A nanobody against an Enterococcus isochorismatase-like protein

A methionine on a strand lies at the heart of this site, offering a flexible, nonpolar side chain among leucines, glutamates and accessible stretches of backbone. It belongs to the target, an isochorismatase-like domain-containing protein from Enterococcus, and the binder is a nanobody. All structures and outcomes here are computed, and none has been confirmed by experiment.

Target sequence: MLVIVDMQNRILDENDENYVPTATKLIPPIKERLNHARQTGELVIYTRDIPVEYQTEEEHPKLQIISELVPLATEMILKKHYFALSPQQLLEIQALPEVEGQKTIELVGAELNLCVLANTLALQSVFPEADLFIKTKHVTGNALSQETLALLREFHVQVE

Starting binder: EVQLVESGGGLVKPGGSLRLSCAASGFTVSKYPMAWFRQAPGKEREFVSAIRTNGSTYYADSVKGRFTISRDNAKNSLYLQMNSLRAEDTAVYYCAANLTLFTTVRPELFNVWGQGTLVTVSS

Predicted structure:
């Protein structure tokens, strides 16, 4: 299972308060990983963070997934309003037929110290027998990147 | 109470056009993936078209270029414009919504259905 965390237009916009200067460097390697997932029939899940001030504008262009990673019709998308996916959303992922016997979960996206960290641990709790993978070329954030990678290793996440 | 009600079905000649409507109540159409399906006599229900929450549209190959899905948020309604109709388009047409927590258009996730409207394409 590939989980693409919050790869939305606003993190690429230097005029946005949520701008992540290093996020542009993620696009080529994430796109390569996504193409591999599609070629092998791997389940792909996207998260979109929807801030409270956008509750009536959840489809605002700044909150859409970036054009380089446009979801296919059959790929799964979850809107979230907090750092982590909700318990109900995690249970809906667990109920998918494709995740029965799930052995590997890989997370990509931003921000490493926030939504990536939180959802890595949330998914670990729902899939305790799965191996979790983070590749440093696929993640970024504005703060605490090395500390976050160290914490993920302590939780037995495979960081490469 | 969540409800979908289709209308606009009828008899039309080959090459003709028809517009189907679907009125939604109990939820906001623009917040959920919406779709049209159809079922011909003696056949399984098949996907026709869908619209995702961001406005992205999808079509079965058999209808691409002839059918257009749209929605009107002010009327809380979904539409299917059907052009260049053929005999094989004869079916009961169903409006459907995906009210799961996923905003995908996978057919198996559509869990709210209308009762259908009959479209007959015949000379």
């Amino acid at each position: 299972m590939l989980v693409i965390v919050d790869m939305q237009n606003r993190i690429l916009d230097e005029n946005d308060e949520n701008y992540v200067p290093t996020a542009t460097k993620l696009i080529p390697p994430i796109k390569e990983r996504l193409n591999h997932a599609r070629q092998t029939g791997e389940l792909v899940i996207y998260t979109r963070d929807i801030p409270v001030e956008y509750q009536t504008e959840e489809e605002h262009p700044k909150l859409q997934i970036i054009s380089e990673l446009v979801p296919l019709a059959t790929e799964m998308i979850l809107k979230k309003h907090y750092f982590a996916l909700s318990p109900q959303q995690l249970l809906e992922i667990q109920a998918l037929p494709e995740v029965e016997g799930q052995k590997t979960i890989e997370l990509v996206g931003a921000e490493l110290n926030l939504c990536v960290l939180a959802n890595t641990l949330a998914l670990q709790s729902v899939f305790p027998e799965a191996d979790l993978f983070i590749k440093t070329k696929h993640v970024t954030g504005n703060a605490l990147s090395q500390e976050t990678l160290a914490l993920l290793r302590e939780f037995h996440v495979q960081v490469e | 109470e969540v409800q979908l009600v289709e209308s606009g079905g009828g008899l039309v000649k080959p090459g003709g056009s028809l517009r189907l409507s679907c009125a939604a109540s109990g939820f906001t159409v623009s917040k959920y993936p919406m779709a049209w399906f159809r079922q011909a006599p003696g056949k399984e229900r098949e996907f026709v078209s869908a619209i995702r929450t961001n406005g992205s549209t999808y079509y079965a190959d058999s209808v691409k270029g002839r059918f257009t899905i749209s929605r009107d948020n002010a009327k809380n309604s979904l539409y299917l414009q059907m052009n260049s109709l053929r005999a094989e388009d004869t079916a009961v047409y169903y409006c459907a919504a995906n009210l799961t927590l996923f905003t995908t258009v996978r057919p198996e996730l559509f869990n709210v259905w209308g009762q259908g409207t009959l479209v007959t394409v015949s000379s």

Residues are numbered sequentially along each chain, without an antibody numbering scheme. At the start, the binder's CDR3 loop lies against the target strand bearing that methionine, Met76, and reaches the helical residues around Glu92. CDR2 meets target loops at Glu59, Gln64, Leu72 and Ala73. Each design is made from the best one so far, called the working design, and is compared with it. Swaps always refer to the binder.

Were the binder to take on T53R, the predicted result would be a large loss of binding. Thr53 in CDR2 rests against the target's Glu59 and forms a hydrogen bond with it. Arginine might seem a natural partner for a glutamate, but this design has no reliable bound structure. Possibly the space suits a short hydrogen-bonding group and cannot accommodate a long side chain.

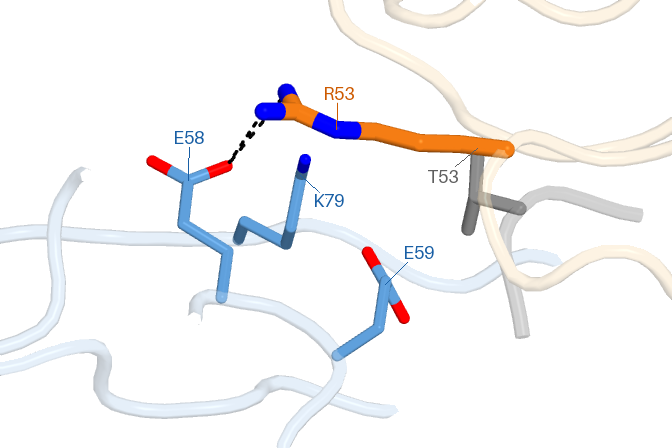
The T53R swap beside target Glu58, Glu59 and Lys79, with the old side chain in gray, the new one in orange and the target's residues in blue. Only one of the repeated predictions is pictured each time, with dashes for its possible hydrogen bonds; a bond that most other predictions lack is treated as absent in the text.

Consider T53K. It is predicted to hurt binding severely. Lysine also removes the hydroxyl that meets target Glu59, and the binder's placement is again uncertain. Both results suggest that an opposite charge cannot replace a close fit here, and Thr53 stays.

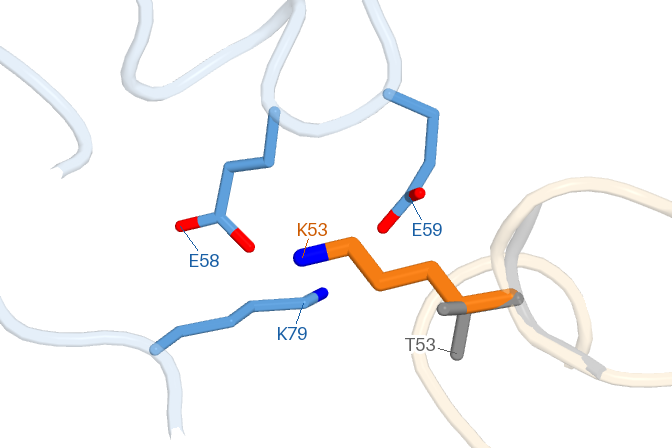
The T53K variant laid onto the earlier design's pose, with target Glu58, Glu59 and Lys79.

With F102H in place, computed binding falls sharply. Phe102 in CDR3 sits against the target's Met76, Leu78, Glu92, Ile93 and Leu96, a mostly nonpolar patch between strand and helix. Histidine keeps a ring but adds nitrogens that are costly to bury without hydrogen-bond partners. That may be the cause, although no dependable structure is available to show it. The swap is dropped.

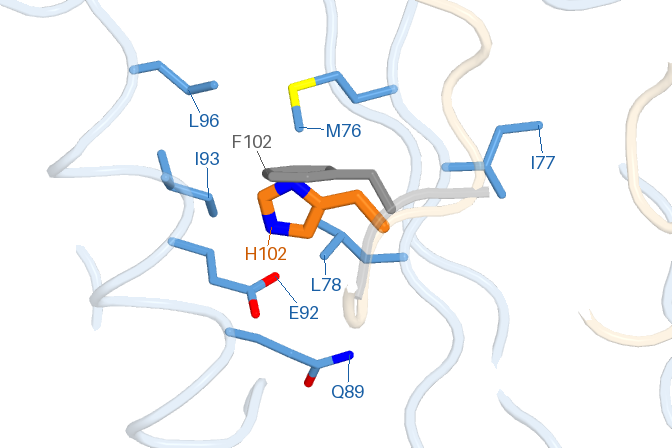
The F102H swap among target Met76, Ile77, Leu78, Gln89, Glu92, Ile93 and Leu96.

The predicted effect of N98Y is that binding gets much weaker. The binder's Asn98, near the beginning of CDR3, has no lasting contact with the target, and the tyrosine variant cannot be placed with confidence. Contacts do not explain the loss, though a bulky ring might disturb the loop's shape. Asn98 is kept.

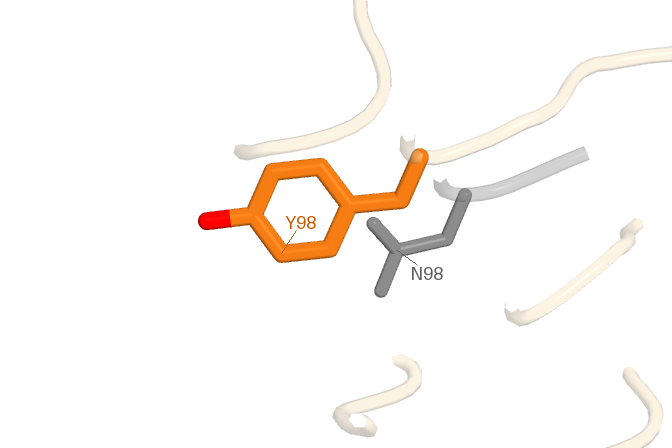
The N98Y swap, with no target residue close enough to be drawn.

Were the binder to carry N54R/F102L, a loss of binding would be expected. Asn54 in CDR2 forms a hydrogen bond to target Gln64, while its backbone bonds to Glu59. Arginine is longer and charged, and leucine at 102 offers the nonpolar patch a smaller side chain. The new contacts are uncertain, and this design alone cannot divide the blame. The working design is unchanged.

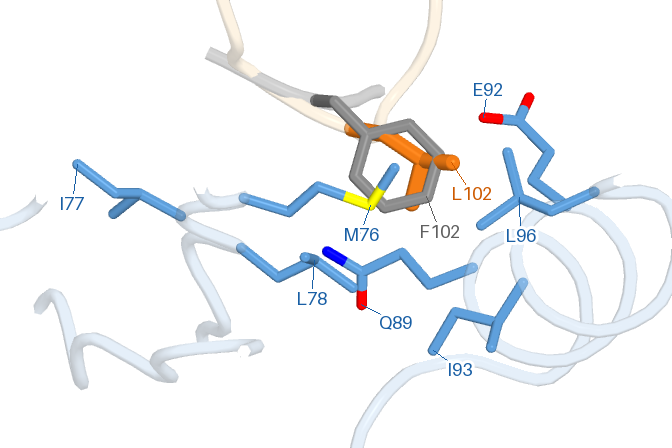
The F102L swap of N54R/F102L, with target Met76, Ile77, Leu78, Gln89, Glu92, Ile93 and Leu96.

Take T100K/V105R. The pair greatly harms modelled binding. In CDR3, Thr100 only grazes the target's Glu92, and Val105 lies against its Ala73. Both become long, positively charged residues, and no trustworthy complex emerges. Arginine is plausibly a poor match for an alanine methyl group, but either swap could be responsible, and neither is kept.

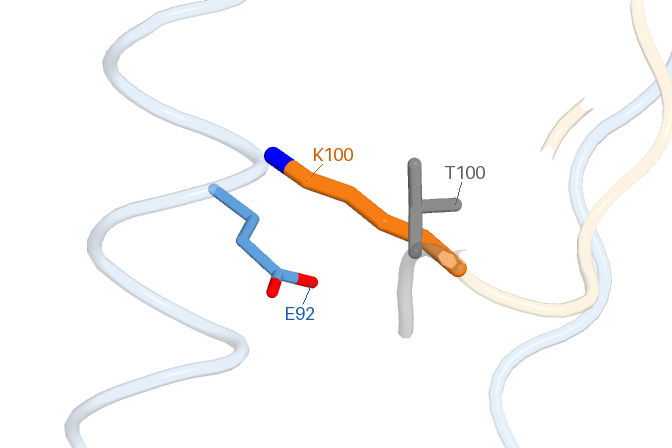
The T100K swap of T100K/V105R, beside target Glu92.

With F102L/R106H in place, predicted binding drops steeply. Arg106 in CDR3 lies along the target's Thr74 and Met76, forms a hydrogen bond to the Thr74 backbone and makes a salt bridge with Glu98. Histidine is shorter and mostly uncharged, so it is unlikely to do the same work. This remains an inference, since the bound arrangement is unresolved and position 102 changes too. The pair is set aside.

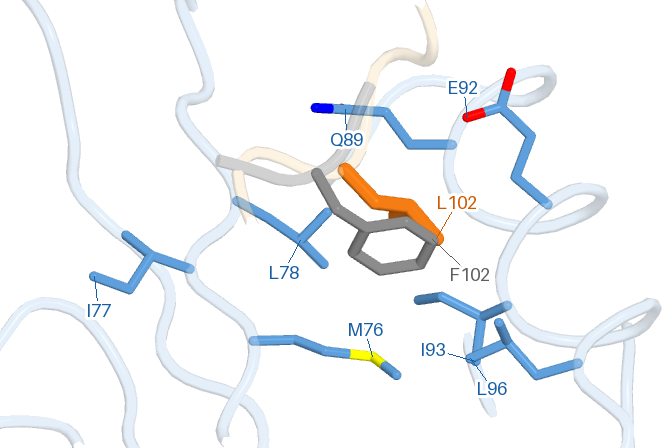
The F102L swap of F102L/R106H, with target Met76, Ile77, Leu78, Gln89, Glu92, Ile93 and Leu96.

The expected effect of F102L/T104S is that binding gets stronger. Leu102 keeps the contacts with target Met76, Leu78, Glu92 and Leu96, giving up Ile93. Ser104, also in CDR3, still touches Met76 but lacks the threonine's hydrogen bonds to the backbone of target Ala73 and Glu75. The binder's Leu109 also loses touch with Met76. These losses do not account for a gain, although smaller side chains may let the loop settle differently.

Neither swap can take the credit alone. Leucine is evidently acceptable at 102 in this setting, however, which points suspicion at N54R and R106H in the earlier pairs. F102L/T104S becomes the working design.

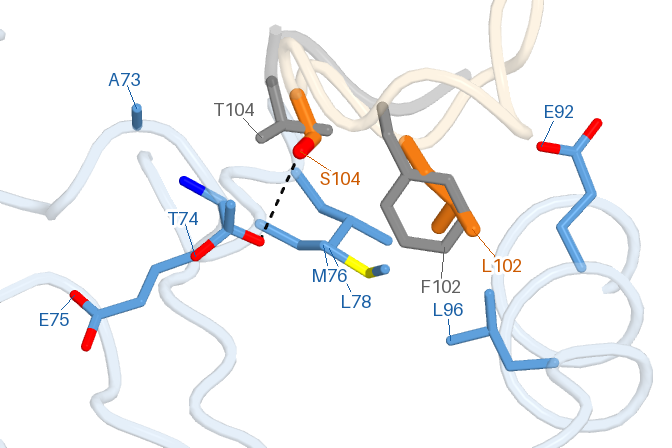
The F102L/T104S swaps with target Ala73, Thr74, Glu75, Met76, Leu78, Glu92 and Leu96.

Were the binder to adopt V105L, the computed result would be an improvement in binding. In the working design, Val105 touches target Ala73, and their backbones share a hydrogen bond. Leucine preserves both interactions. Elsewhere, binder Thr53 stops resting on Glu59, and the backbone of binder Thr103 loses its hydrogen bond to target Ile77. Leucine's longer reach may cover the alanine better, though the contacts give no clear explanation. Leu105 is carried forward.

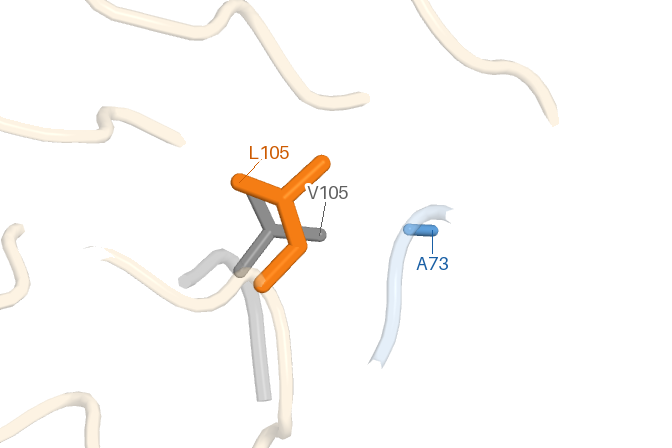
The V105L swap beside target Ala73.

Let's talk about T103D. It is predicted to help binding. Thr103 in CDR3 bonds to the backbone of target Ile77 through its side chain, whereas Asp103 restores the hydrogen bond between the main chains and also lies against Ile77. The gain may come from better seating along the strand. The target's Lys79 is nearby and could favor a negative charge, but no salt bridge appears. Asp103 joins the working design.

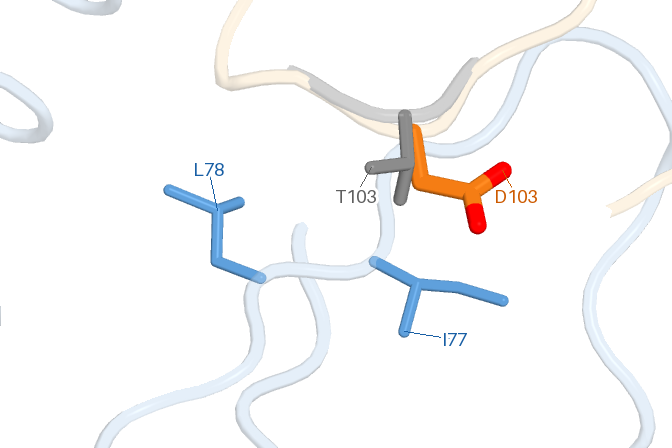
The T103D swap beside target Ile77 and Leu78.

With S104Y in place, modelled binding stays about level. In the working design, Ser104 forms a hydrogen bond to the backbone of target Thr74 and touches Met76. Tyrosine instead spreads across Glu75, Met76, Leu96 and Glu98, with a hydrogen bond to Glu98. Its binder neighbors adjust: Leu109 gains contact with Leu96, Arg106 trades its packing against Thr74 and Met76 for packing against Glu98, and Leu105 loses its backbone bond to Ala73. Gains and losses appear to cancel, and serine stays.

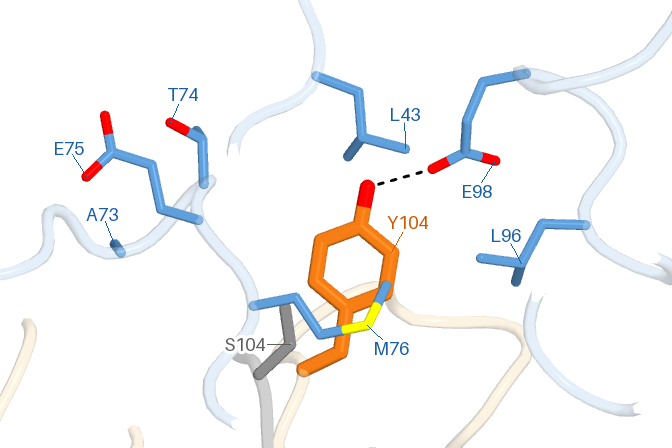
The S104Y swap with target Leu43, Ala73, Thr74, Glu75, Met76, Leu96 and Glu98.

The effect of L102D is predicted to be far weaker binding. Leu102 covers target Met76, Leu78, Glu92 and Leu96, while the aspartate variant finds no convincing position. A carboxylate here would have to shed water among nonpolar groups and sit near the like charge of Glu92. Together with the histidine result, this suggests that the patch needs a hydrophobic partner. Leucine is retained.

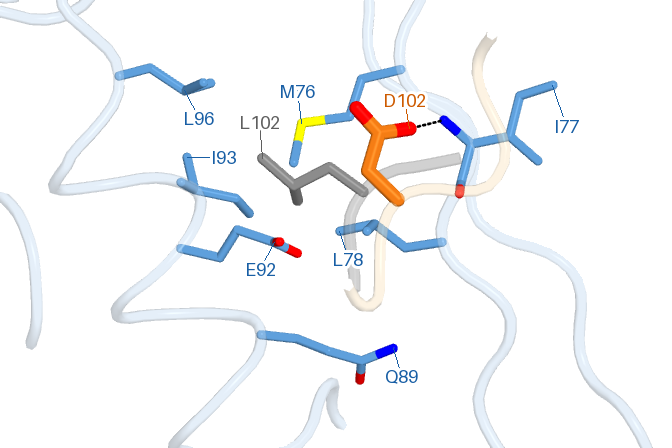
The L102D swap among target Met76, Ile77, Leu78, Gln89, Glu92, Ile93 and Leu96.

Were the binder to take on L105V/R106P, a large loss of binding would be predicted. Valine keeps leucine's contacts with target Ala73, but proline merely brushes Ala73 and Thr74, giving up arginine's packing and its salt bridge to Glu98. New hydrogen bonds from binder Ser104 to the backbone of Ala73 and Glu75 do not compensate. The contacts point toward the missing arginine, although the return to valine also undoes a favorable swap. Neither change is kept.

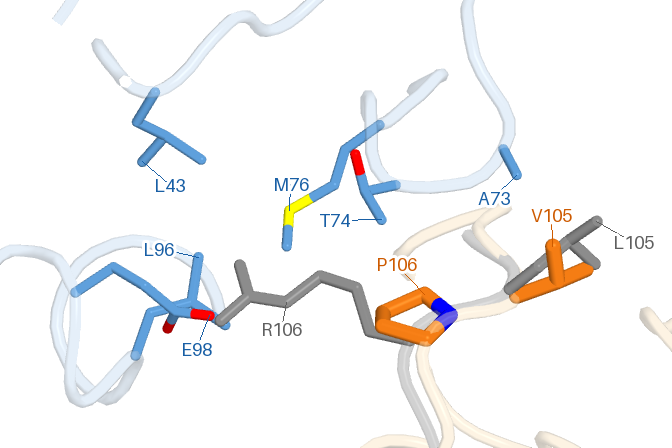
The L105V/R106P swaps with target Leu43, Ala73, Thr74, Met76, Leu96 and Glu98.

Consider Y58I. It leaves predicted binding essentially unchanged. Tyr58 in CDR2 leans on the target's Ala73, which isoleucine scarcely reaches. That contact seems to contribute little, perhaps because binder Leu105 also covers the alanine. The working design keeps tyrosine.

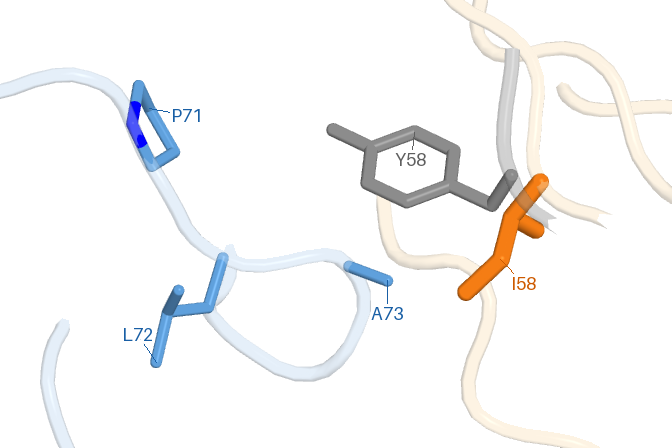
The Y58I swap beside target Pro71, Leu72 and Ala73.

With S104R in place, computed binding falls a long way. Arg104 preserves serine's hydrogen bond to the target's Thr74 backbone and its contact with Met76, and it adds a salt bridge to Glu98. Binder Arg106, however, loses both its own bridge to Glu98 and its contact with Met76. Bulk alone is an unlikely cause, because tyrosine is tolerated at 104. More plausibly, the neighboring arginines repel each other and compete for the same carboxylate. Ser104 remains.

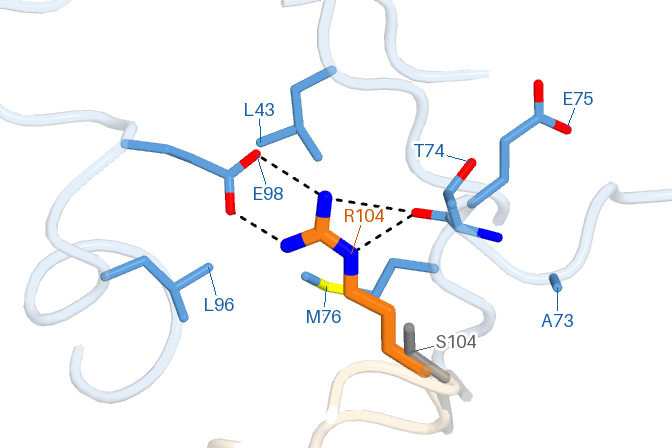
The S104R swap with target Leu43, Ala73, Thr74, Glu75, Met76, Leu96 and Glu98.

The best design of the series carries F102L/T103D/T104S/V105L. It ranks far above the start in predicted binding, and its interface is modelled with confidence.

Final binder: EVQLVESGGGLVKPGGSLRLSCAASGFTVSKYPMAWFRQAPGKEREFVSAIRTNGSTYYADSVKGRFTISRDNAKNSLYLQMNSLRAEDTAVYYCAANLTLLDSLRPELFNVWGQGTLVTVSS

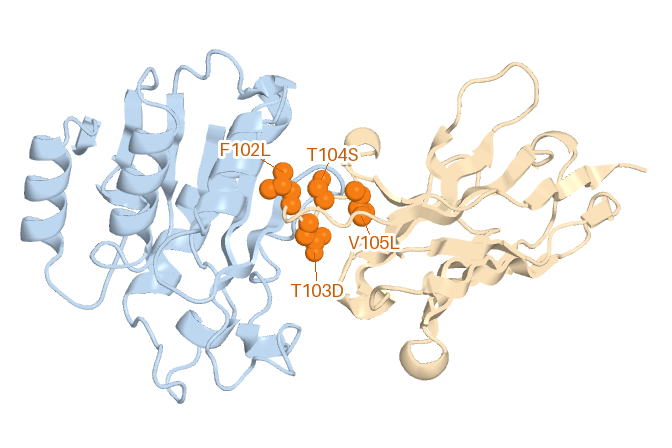
The whole final complex, with the target in pale blue, the binder in pale orange and the side chains that differ from the start as orange spheres.

The predictions favor a binder whose CDR3 residues 101 to 106 follow the target's Met76 strand and the loop before it, combining nonpolar packing with backbone hydrogen bonds. Position 102 calls for a hydrophobic side chain against Met76, Leu78 and Leu96. Aspartate is preferred to threonine at 103, along target Ile77, and leucine to valine at 105, over target Ala73. Position 104 accepts an uncharged residue as small as serine or as large as tyrosine. Arginine appears to suit 106, where it crosses Met76 and pairs with Glu98, although it is only ever replaced alongside another swap.

In CDR2, the predictions favor short polar residues, Thr53 and less certainly Asn54, facing target Glu59 and Gln64, while position 58 takes tyrosine or isoleucine about equally well. Binder Arg52 bonds to the target's loop backbone and binder Leu101 rests on its helix, but their importance is untested. The changes to avoid are polar or charged groups at 102, long positive side chains at 53 or 104, the T100K/V105R pair, and tyrosine at binder position 98. Despite the glutamates around this site, every design that adds a lysine or arginine is predicted to bind less well.